Scientist: The target is L-2-amino-thiazoline-4-carboxylic acid hydrolase from Lentisphaerota, with this sequence: MLRYQENNELHRDFHGTTNTTLNYIAEKYGVDAVREILRRTGREVYKSIREKLARGDASELIEHLNWFFYREGAEFTLTVKHNEIVFEVFECPAIRHLQKLGLEISPHICLQTEEVNHGMCQDTPWRSSVEHLGFGHCRQIFRKES

The starting minibinder is: DLSKAYEKIIESLSSSEKIDEDDLEDLAYEINILGAMLRFADSKNDEKLYKTFEKYVEELQKLIEKFEKQIKQ

In silico complex, binder last:
Amino acid sequence: MLRYQENNELHRDFHGTTNTTLNYIAEKYGVDAVREILRRTGREVYKSIREKLARGDASELIEHLNWFFYREGAEFTLTVKHNEIVFEVFECPAIRHLQKLGLEISPHICLQTEEVNHGMCQDTPWRSSVEHLGFGHCRQIFRKES
Amino acid sequence: DLSKAYEKIIESLSSSEKIDEDDLEDLAYEINILGAMLRFADSKNDEKLYKTFEKYVEELQKLIEKFEKQIKQ
Repeated sequence: MLRYQENNELHRDFHGTTNTTLNYIAEKYGVDAVREILRRTGREVYKSIREKLARGDASELIEHLNWFFYREGAEFTLTVKHNEIVFEVFECPAIRHLQKLGLEISPHICLQTEEVNHGMCQDTPWRSSVEHLGFGHCRQIFRKES
Repeated sequence: DLSKAYEKIIESLSSSEKIDEDDLEDLAYEINILGAMLRFADSKNDEKLYKTFEKYVEELQKLIEKFEKQIKQ
């Protein structure tokens, strides 16, 4: 058994457990349950981001998106203007890693992005959406409603 | 199937001499995500799923404690 080391691959391996879990929950409890747990993850696990968004402070969200995807080696752009954050990912690192492992990609994998983002915005003036522009290519949008 | 994915990660972590702070943060996030999954399983009275997630939370928590001591030294 090779140990984790300098490659920083631990985060990537959790894409596999996420993929499997989403399929299990969808099969047993349906897609609405998948949406429920993912939204709960956004609301509870990313509570700090959510609370700052509620105060009009998007700095932690911006830092999270920028740093987290940089570590994945993802190709992305992050644009901030007009109470709007546009985060475009050109090659989804989760999908790329699942393909590398030879795993069947869950049809629910992109719900992770959509519903976690919704949960992060819950009880804040921000709203989120995701545009699916192609396989492994998405644009995540956060807009502050006045 | 789910068990195989987590057991592979736990074996790899258990054989590792160290991880960096970024990996430790990832592990902490995963433990929190598993916590949300435990509450979901409990709400559905799914004892098998609950015990599965509980097992992995416990194993990962032991590993995070091990690595936290290593980093603070």

Colleague: All the structures and outcomes here are computed predictions, untested by experiment.

Scientist: In the first trial, does the binder mutation R39N favor or disfavor complex formation?

Colleague: Neither, by prediction. R39 forms a salt bridge with the target's E44 but lies near its like-charged R40, while asparagine hardly reaches either. Losing an attraction and a repulsion together may cancel out. R39 stays.

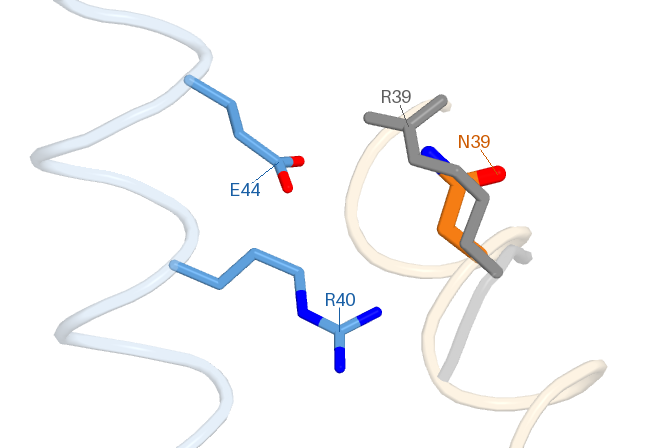
R39N near the target's R40 and E44, with the old side chain gray, the new one orange and target residues blue. Here and below, any dashes link polar atoms that lie close in one sampled model; only those that persist from model to model count as bonds in the text.

Scientist: Does S16A outperform the best design so far?

Colleague: No, its predicted binding is on par. This loop serine only grazes the target's Y4, and alanine makes no lasting contact, so there seems little to lose. The mutation is not kept.

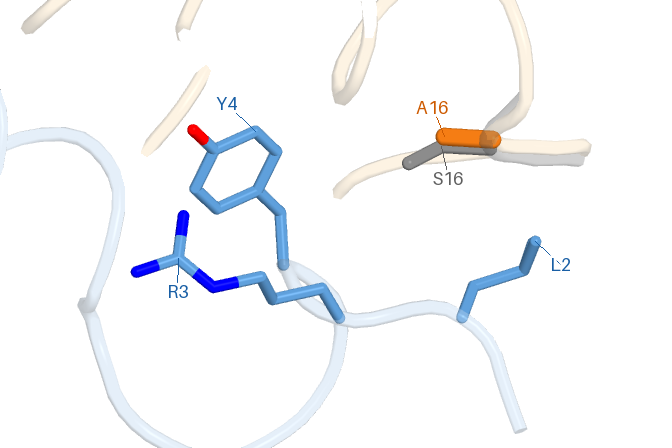
S16A near the target's L2, R3 and Y4.

Scientist: Is L2A good or bad for binding?

Colleague: Bad, in the prediction. The binder's L2, in helix 1, rests against the target's T20 and T21, whereas alanine reaches only T21. Helix 2 also gains and loses contacts, but the missing hydrophobic bulk is a likely cause.

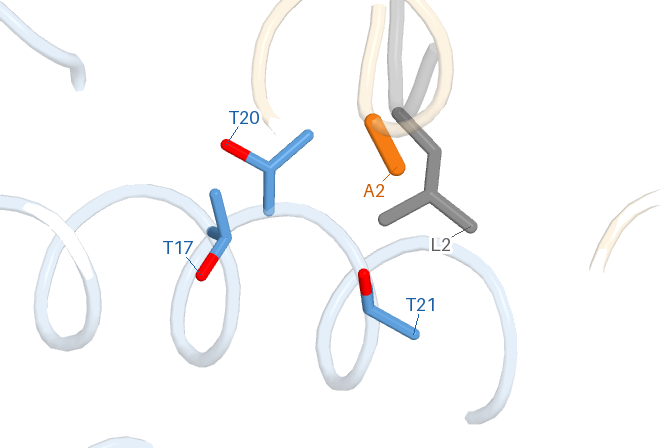
L2A beside the target's T17, T20 and T21.

Scientist: What affinity change is expected for L2N?

Colleague: A predicted decrease. Asparagine still touches the target's T20 and hydrogen-bonds to T21, yet that apparently cannot replace leucine's nonpolar contact. Threonines have methyl groups as well as hydroxyls, and both substitutions suggest this patch prefers a sizable hydrophobic partner. L2 stays.

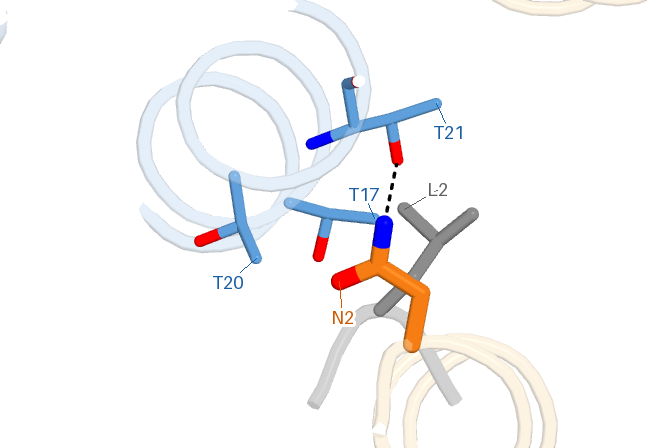
L2N beside the target's T17, T20 and T21.

Scientist: Would E30Q loosen the binder's grip?

Colleague: No, the modelled grip stays about the same. Glutamate and glutamine both lie against the target's F14 from helix 2, so shape may matter more than charge here. The binder's D26 gains a hydrogen bond to the target's H11, without evident benefit. E30 stays.

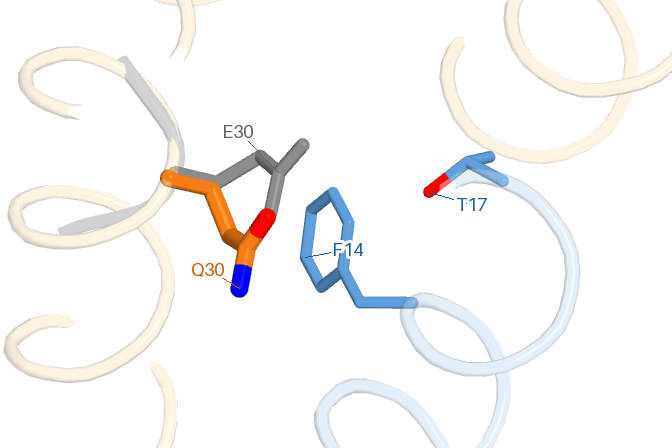
E30Q beside the target's F14 and T17.

Scientist: Does E11V make the association less stable?

Colleague: No, predicted stability is about the same. Neither glutamate nor valine at this helix 1 position keeps in contact with the target.

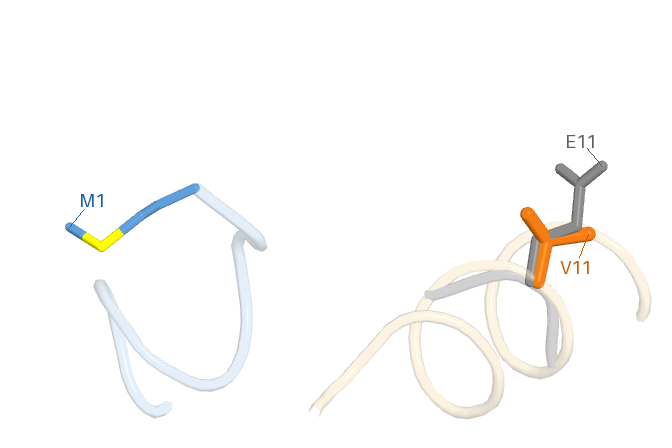
E11V, with the target's M1.

Scientist: Is complex formation favored by E11F?

Colleague: It is predicted to be unaffected. Even the larger aromatic ring finds no consistent partner on the target, which suggests this position is outside the interface. The starting design remains the best design so far.

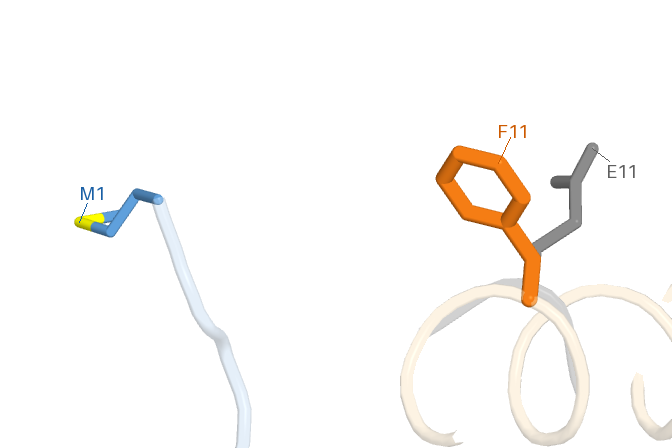
E11F, with the target's M1.

Scientist: Does I9N+M37E+D46Q outperform it?

Colleague: No, it is predicted to bind far worse. Originally, I9 touches the target's D13 and F14, M37 touches its T21 and I37, and D46 forms a salt bridge with its K28 and a hydrogen bond with its Y29. The variant cannot be placed reliably, so its contacts are unknown. Putting a charge beside the target's I37 could be costly, but no single mutation can be blamed. All three are dropped.

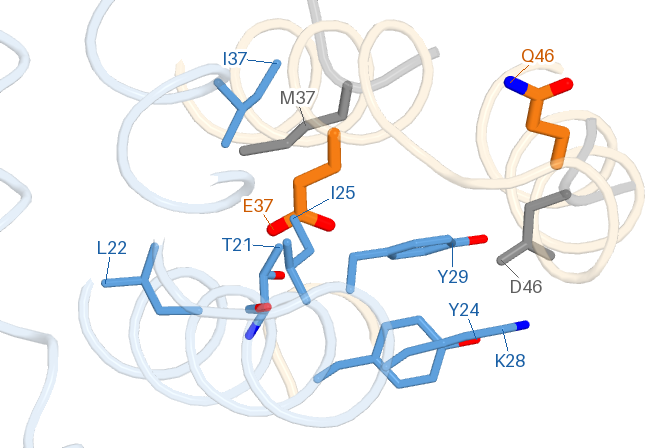
D46Q and M37E laid onto the earlier design's pose, near the target's T21, I25, K28, Y29 and I37.

Scientist: Good or bad for binding: S12R?

Colleague: Good, according to the prediction. Serine touches only the target's Y4. Arginine keeps that contact and forms salt bridges with the target's E9 and D13, so its length and positive charge seem well suited to this acidic patch. This becomes the best design so far.

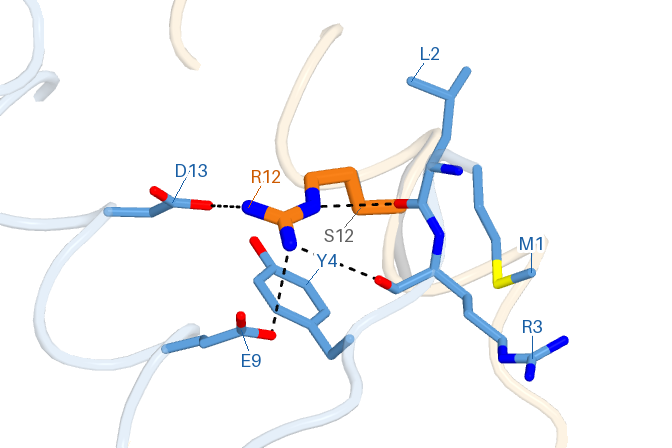
S12R among target residues including Y4, E9 and D13.

Scientist: How is affinity expected to change on adding M37S?

Colleague: It is predicted to increase. Methionine lies against the target's T21 and I37, which serine hardly touches, but the binder shifts. Its L2 now reaches the target's Y24, A5 reaches T20, and Y6 hydrogen-bonds to T21, while its D26 and Y29 lose some contacts. The smaller side chain may let helix 1 settle more closely. M37S is carried forward with S12R.

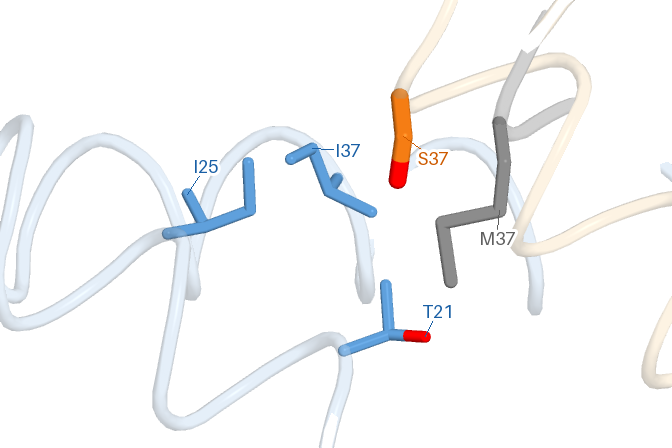
M37S near the target's T21, I25 and I37.

Scientist: Would the binder lose grip with K18T?

Colleague: Yes, the predicted grip loosens. Neither residue at this loop position holds a target contact. Elsewhere, the binder's L13 loses the target's F14, and its E30 gains a hydrogen bond to the target's T17. These changes don't clearly explain the result. K18 stays.

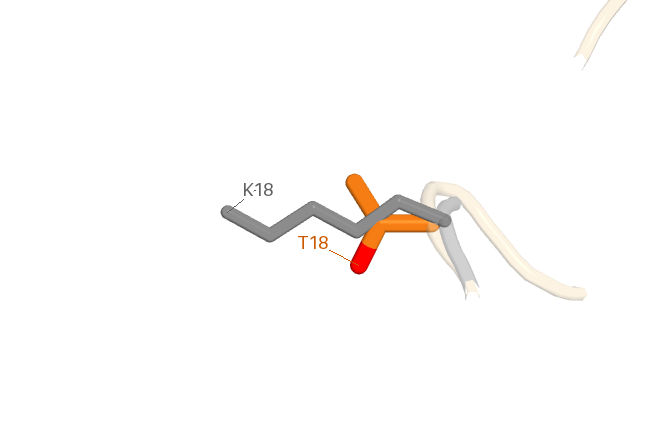
K18T, with no target residue close enough to draw.

Scientist: Does L2A+Y6V+N32H destabilize the association?

Colleague: Yes, it is predicted to be far less stable. Beforehand, L2 covers the target's T20, T21 and Y24, Y6 touches T17 and hydrogen-bonds to T21, and N32 touches V45. No dependable arrangement emerges for the variant. L2A was already unfavorable alone, and valine lacks tyrosine's hydroxyl, but each mutation's share is unknown. None is kept.

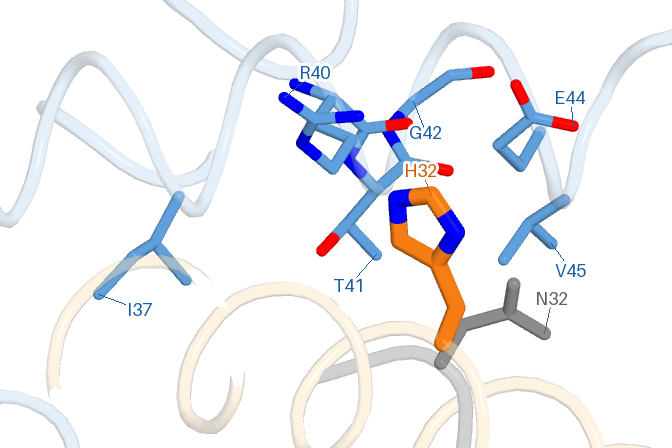
N32H laid onto the earlier design's pose, near the target's R40, T41, E44 and V45.

Scientist: Is complex formation favored or disfavored by L2K+L27I+F40Q?

Colleague: Strongly disfavored in the prediction, and the binder sits differently. Position 2 loses its target contacts, and position 27 loses the target's F14. F40 lies among the target's Y29, A33, E36 and I37, whereas glutamine ends up against V45, hydrogen-bonding to its backbone. Giving up hydrophobic anchors at positions 2 and 40 plausibly contributes, though the effects are not separated. The variant is set aside.

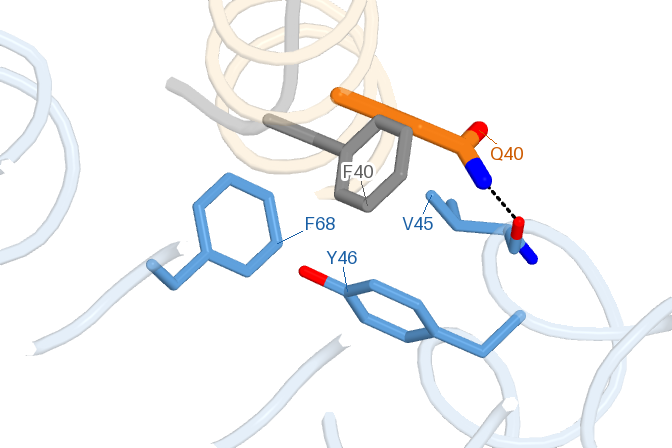
F40Q near the target's V45, Y46 and F68, with the old binder laid onto the new pose.

Scientist: Does E59D outperform the best design so far?

Colleague: No, it is predicted to underperform. Neither residue at this helix 3 position engages the target, although the binder's L13 loses the target's F14. Aspartate generally suits helices less well than glutamate, so the effect may be indirect. E59 stays.

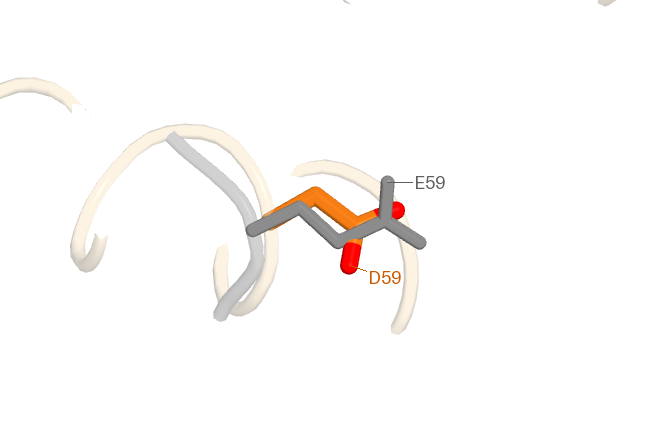
E59D, with no target residue close enough to draw.

Scientist: Is A5L+D23S+F40K good or bad for binding?

Colleague: Very bad, by prediction. Before the change, A5 touches the target's T17 and T20, D23 touches its L10, and F40 fills the largely nonpolar site around its A33 and I37. The variant's placement is too uncertain to read contacts from. A charged lysine probably suits that site poorly, but the other mutations may contribute. None is retained.

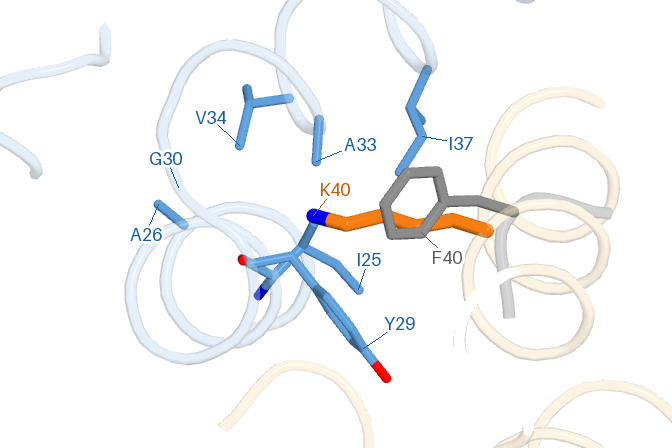
F40K laid onto the earlier design's pose, near the target's I25, Y29, A33 and I37.

Scientist: What is the expected affinity change for Y6W+Y29S+F53Y?

Colleague: A large predicted decrease. Y6 normally meets the target's T17 and T21, and F53 meets its T21 and I25. The binder's Y29 lies against the target's T41, V45 and Q112, also hydrogen-bonding to Q112. Serine could hardly span that surface, but with no trustworthy model of this complex, that is only a guess. The variant is dropped.

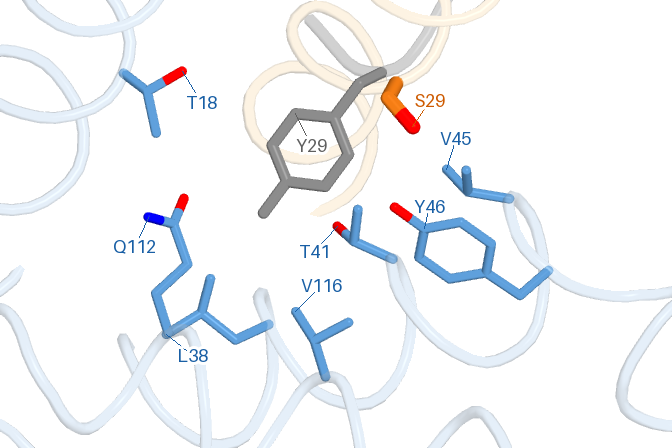
Y29S laid onto the earlier design's pose, near the target's T41, V45, Y46 and Q112.

Scientist: Would Y6W alone loosen the grip?

Colleague: Yes, it is predicted to, though less than the triple mutation. Tryptophan keeps the contact with the target's T17 and the hydrogen bond to T21, but the binder shifts. Its I9 gains the target's T17, and its K8 loses a salt bridge with the target's D13. The larger ring may nudge helix 1 out of place. The comparison also suggests that Y29S, F53Y or both added to the earlier loss. Y6 stays.

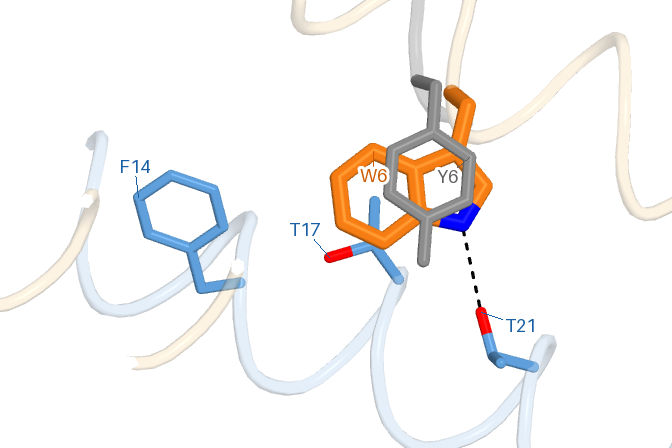
Y6W beside the target's F14, T17 and T21.

Scientist: Does A5I+I9H+L49M make the association less stable?

Colleague: No, it is predicted to become far more stable. Isoleucine keeps alanine's contacts with the target's T17 and T20, perhaps covering them more fully. Histidine keeps the target's D13 and trades F14 for T17, while methionine, like leucine, rests against its Y24.

Elsewhere, the binder's E25 gains a hydrogen bond to the target's Y46, and the binder's Y29 gains the target's F14 and V116. The binder's K8, L13 and D22 lose their links to the target's D13, F14 and R71, respectively. The overall fit may improve, but no mutation can take the credit alone. All three are kept.

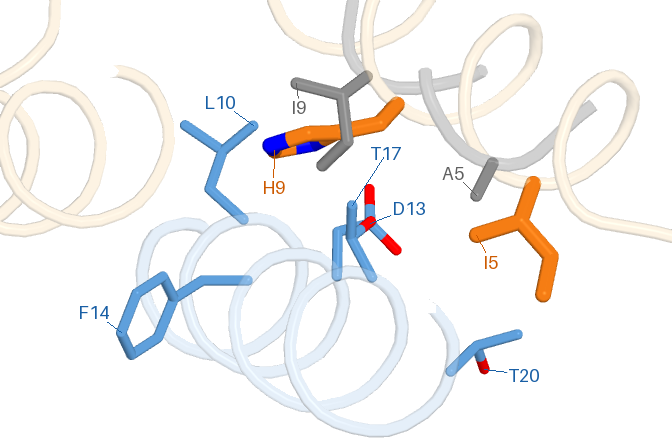
I9H and A5I near the target's D13, F14, T17 and T20.

Scientist: Which design is best overall?

Colleague: That one, which carries A5I+I9H+S12R+M37S+L49M. It has a confidently modelled interface and is predicted to bind far better than the start: DLSKIYEKHIERLSSSEKIDEDDLEDLAYEINILGASLRFADSKNDEKMYKTFEKYVEELQKLIEKFEKQIKQ

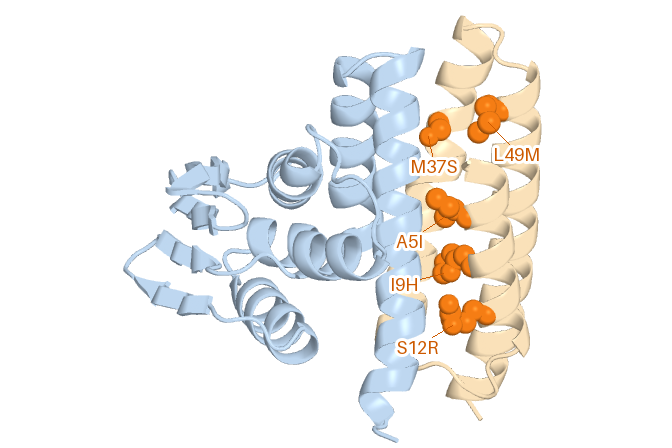
The whole final complex, with the target pale blue, the binder pale orange and side chains that differ from the start as orange spheres.

Scientist: So what does this target want from a binder?

Colleague: In helix 1, the predictions favor hydrophobic leucine at position 2 against the target's T20, T21 and Y24, tyrosine at 6 hydrogen-bonding to T21, and positively charged arginine at 12 pairing with E9 and D13. In helix 2, they favor small serine over methionine at 37. I5, H9 and M49 are supported only as a set.

The best design also keeps two aromatic side chains: its Y29 near the target's F14, T41 and Q112, and its F40 near the target's Y29, A33 and I37. Both look like anchors, though they were only replaced in combinations. Positions 11, 16, 30 and 39 tolerate the substitutions tried, without gain.

The predictions argue against a small or polar residue at 2, tryptophan at 6 and, less certainly, polar or charged residues at 40. They also disfavor K18T and E59D, so avoid assuming that a position without target contacts is free to change.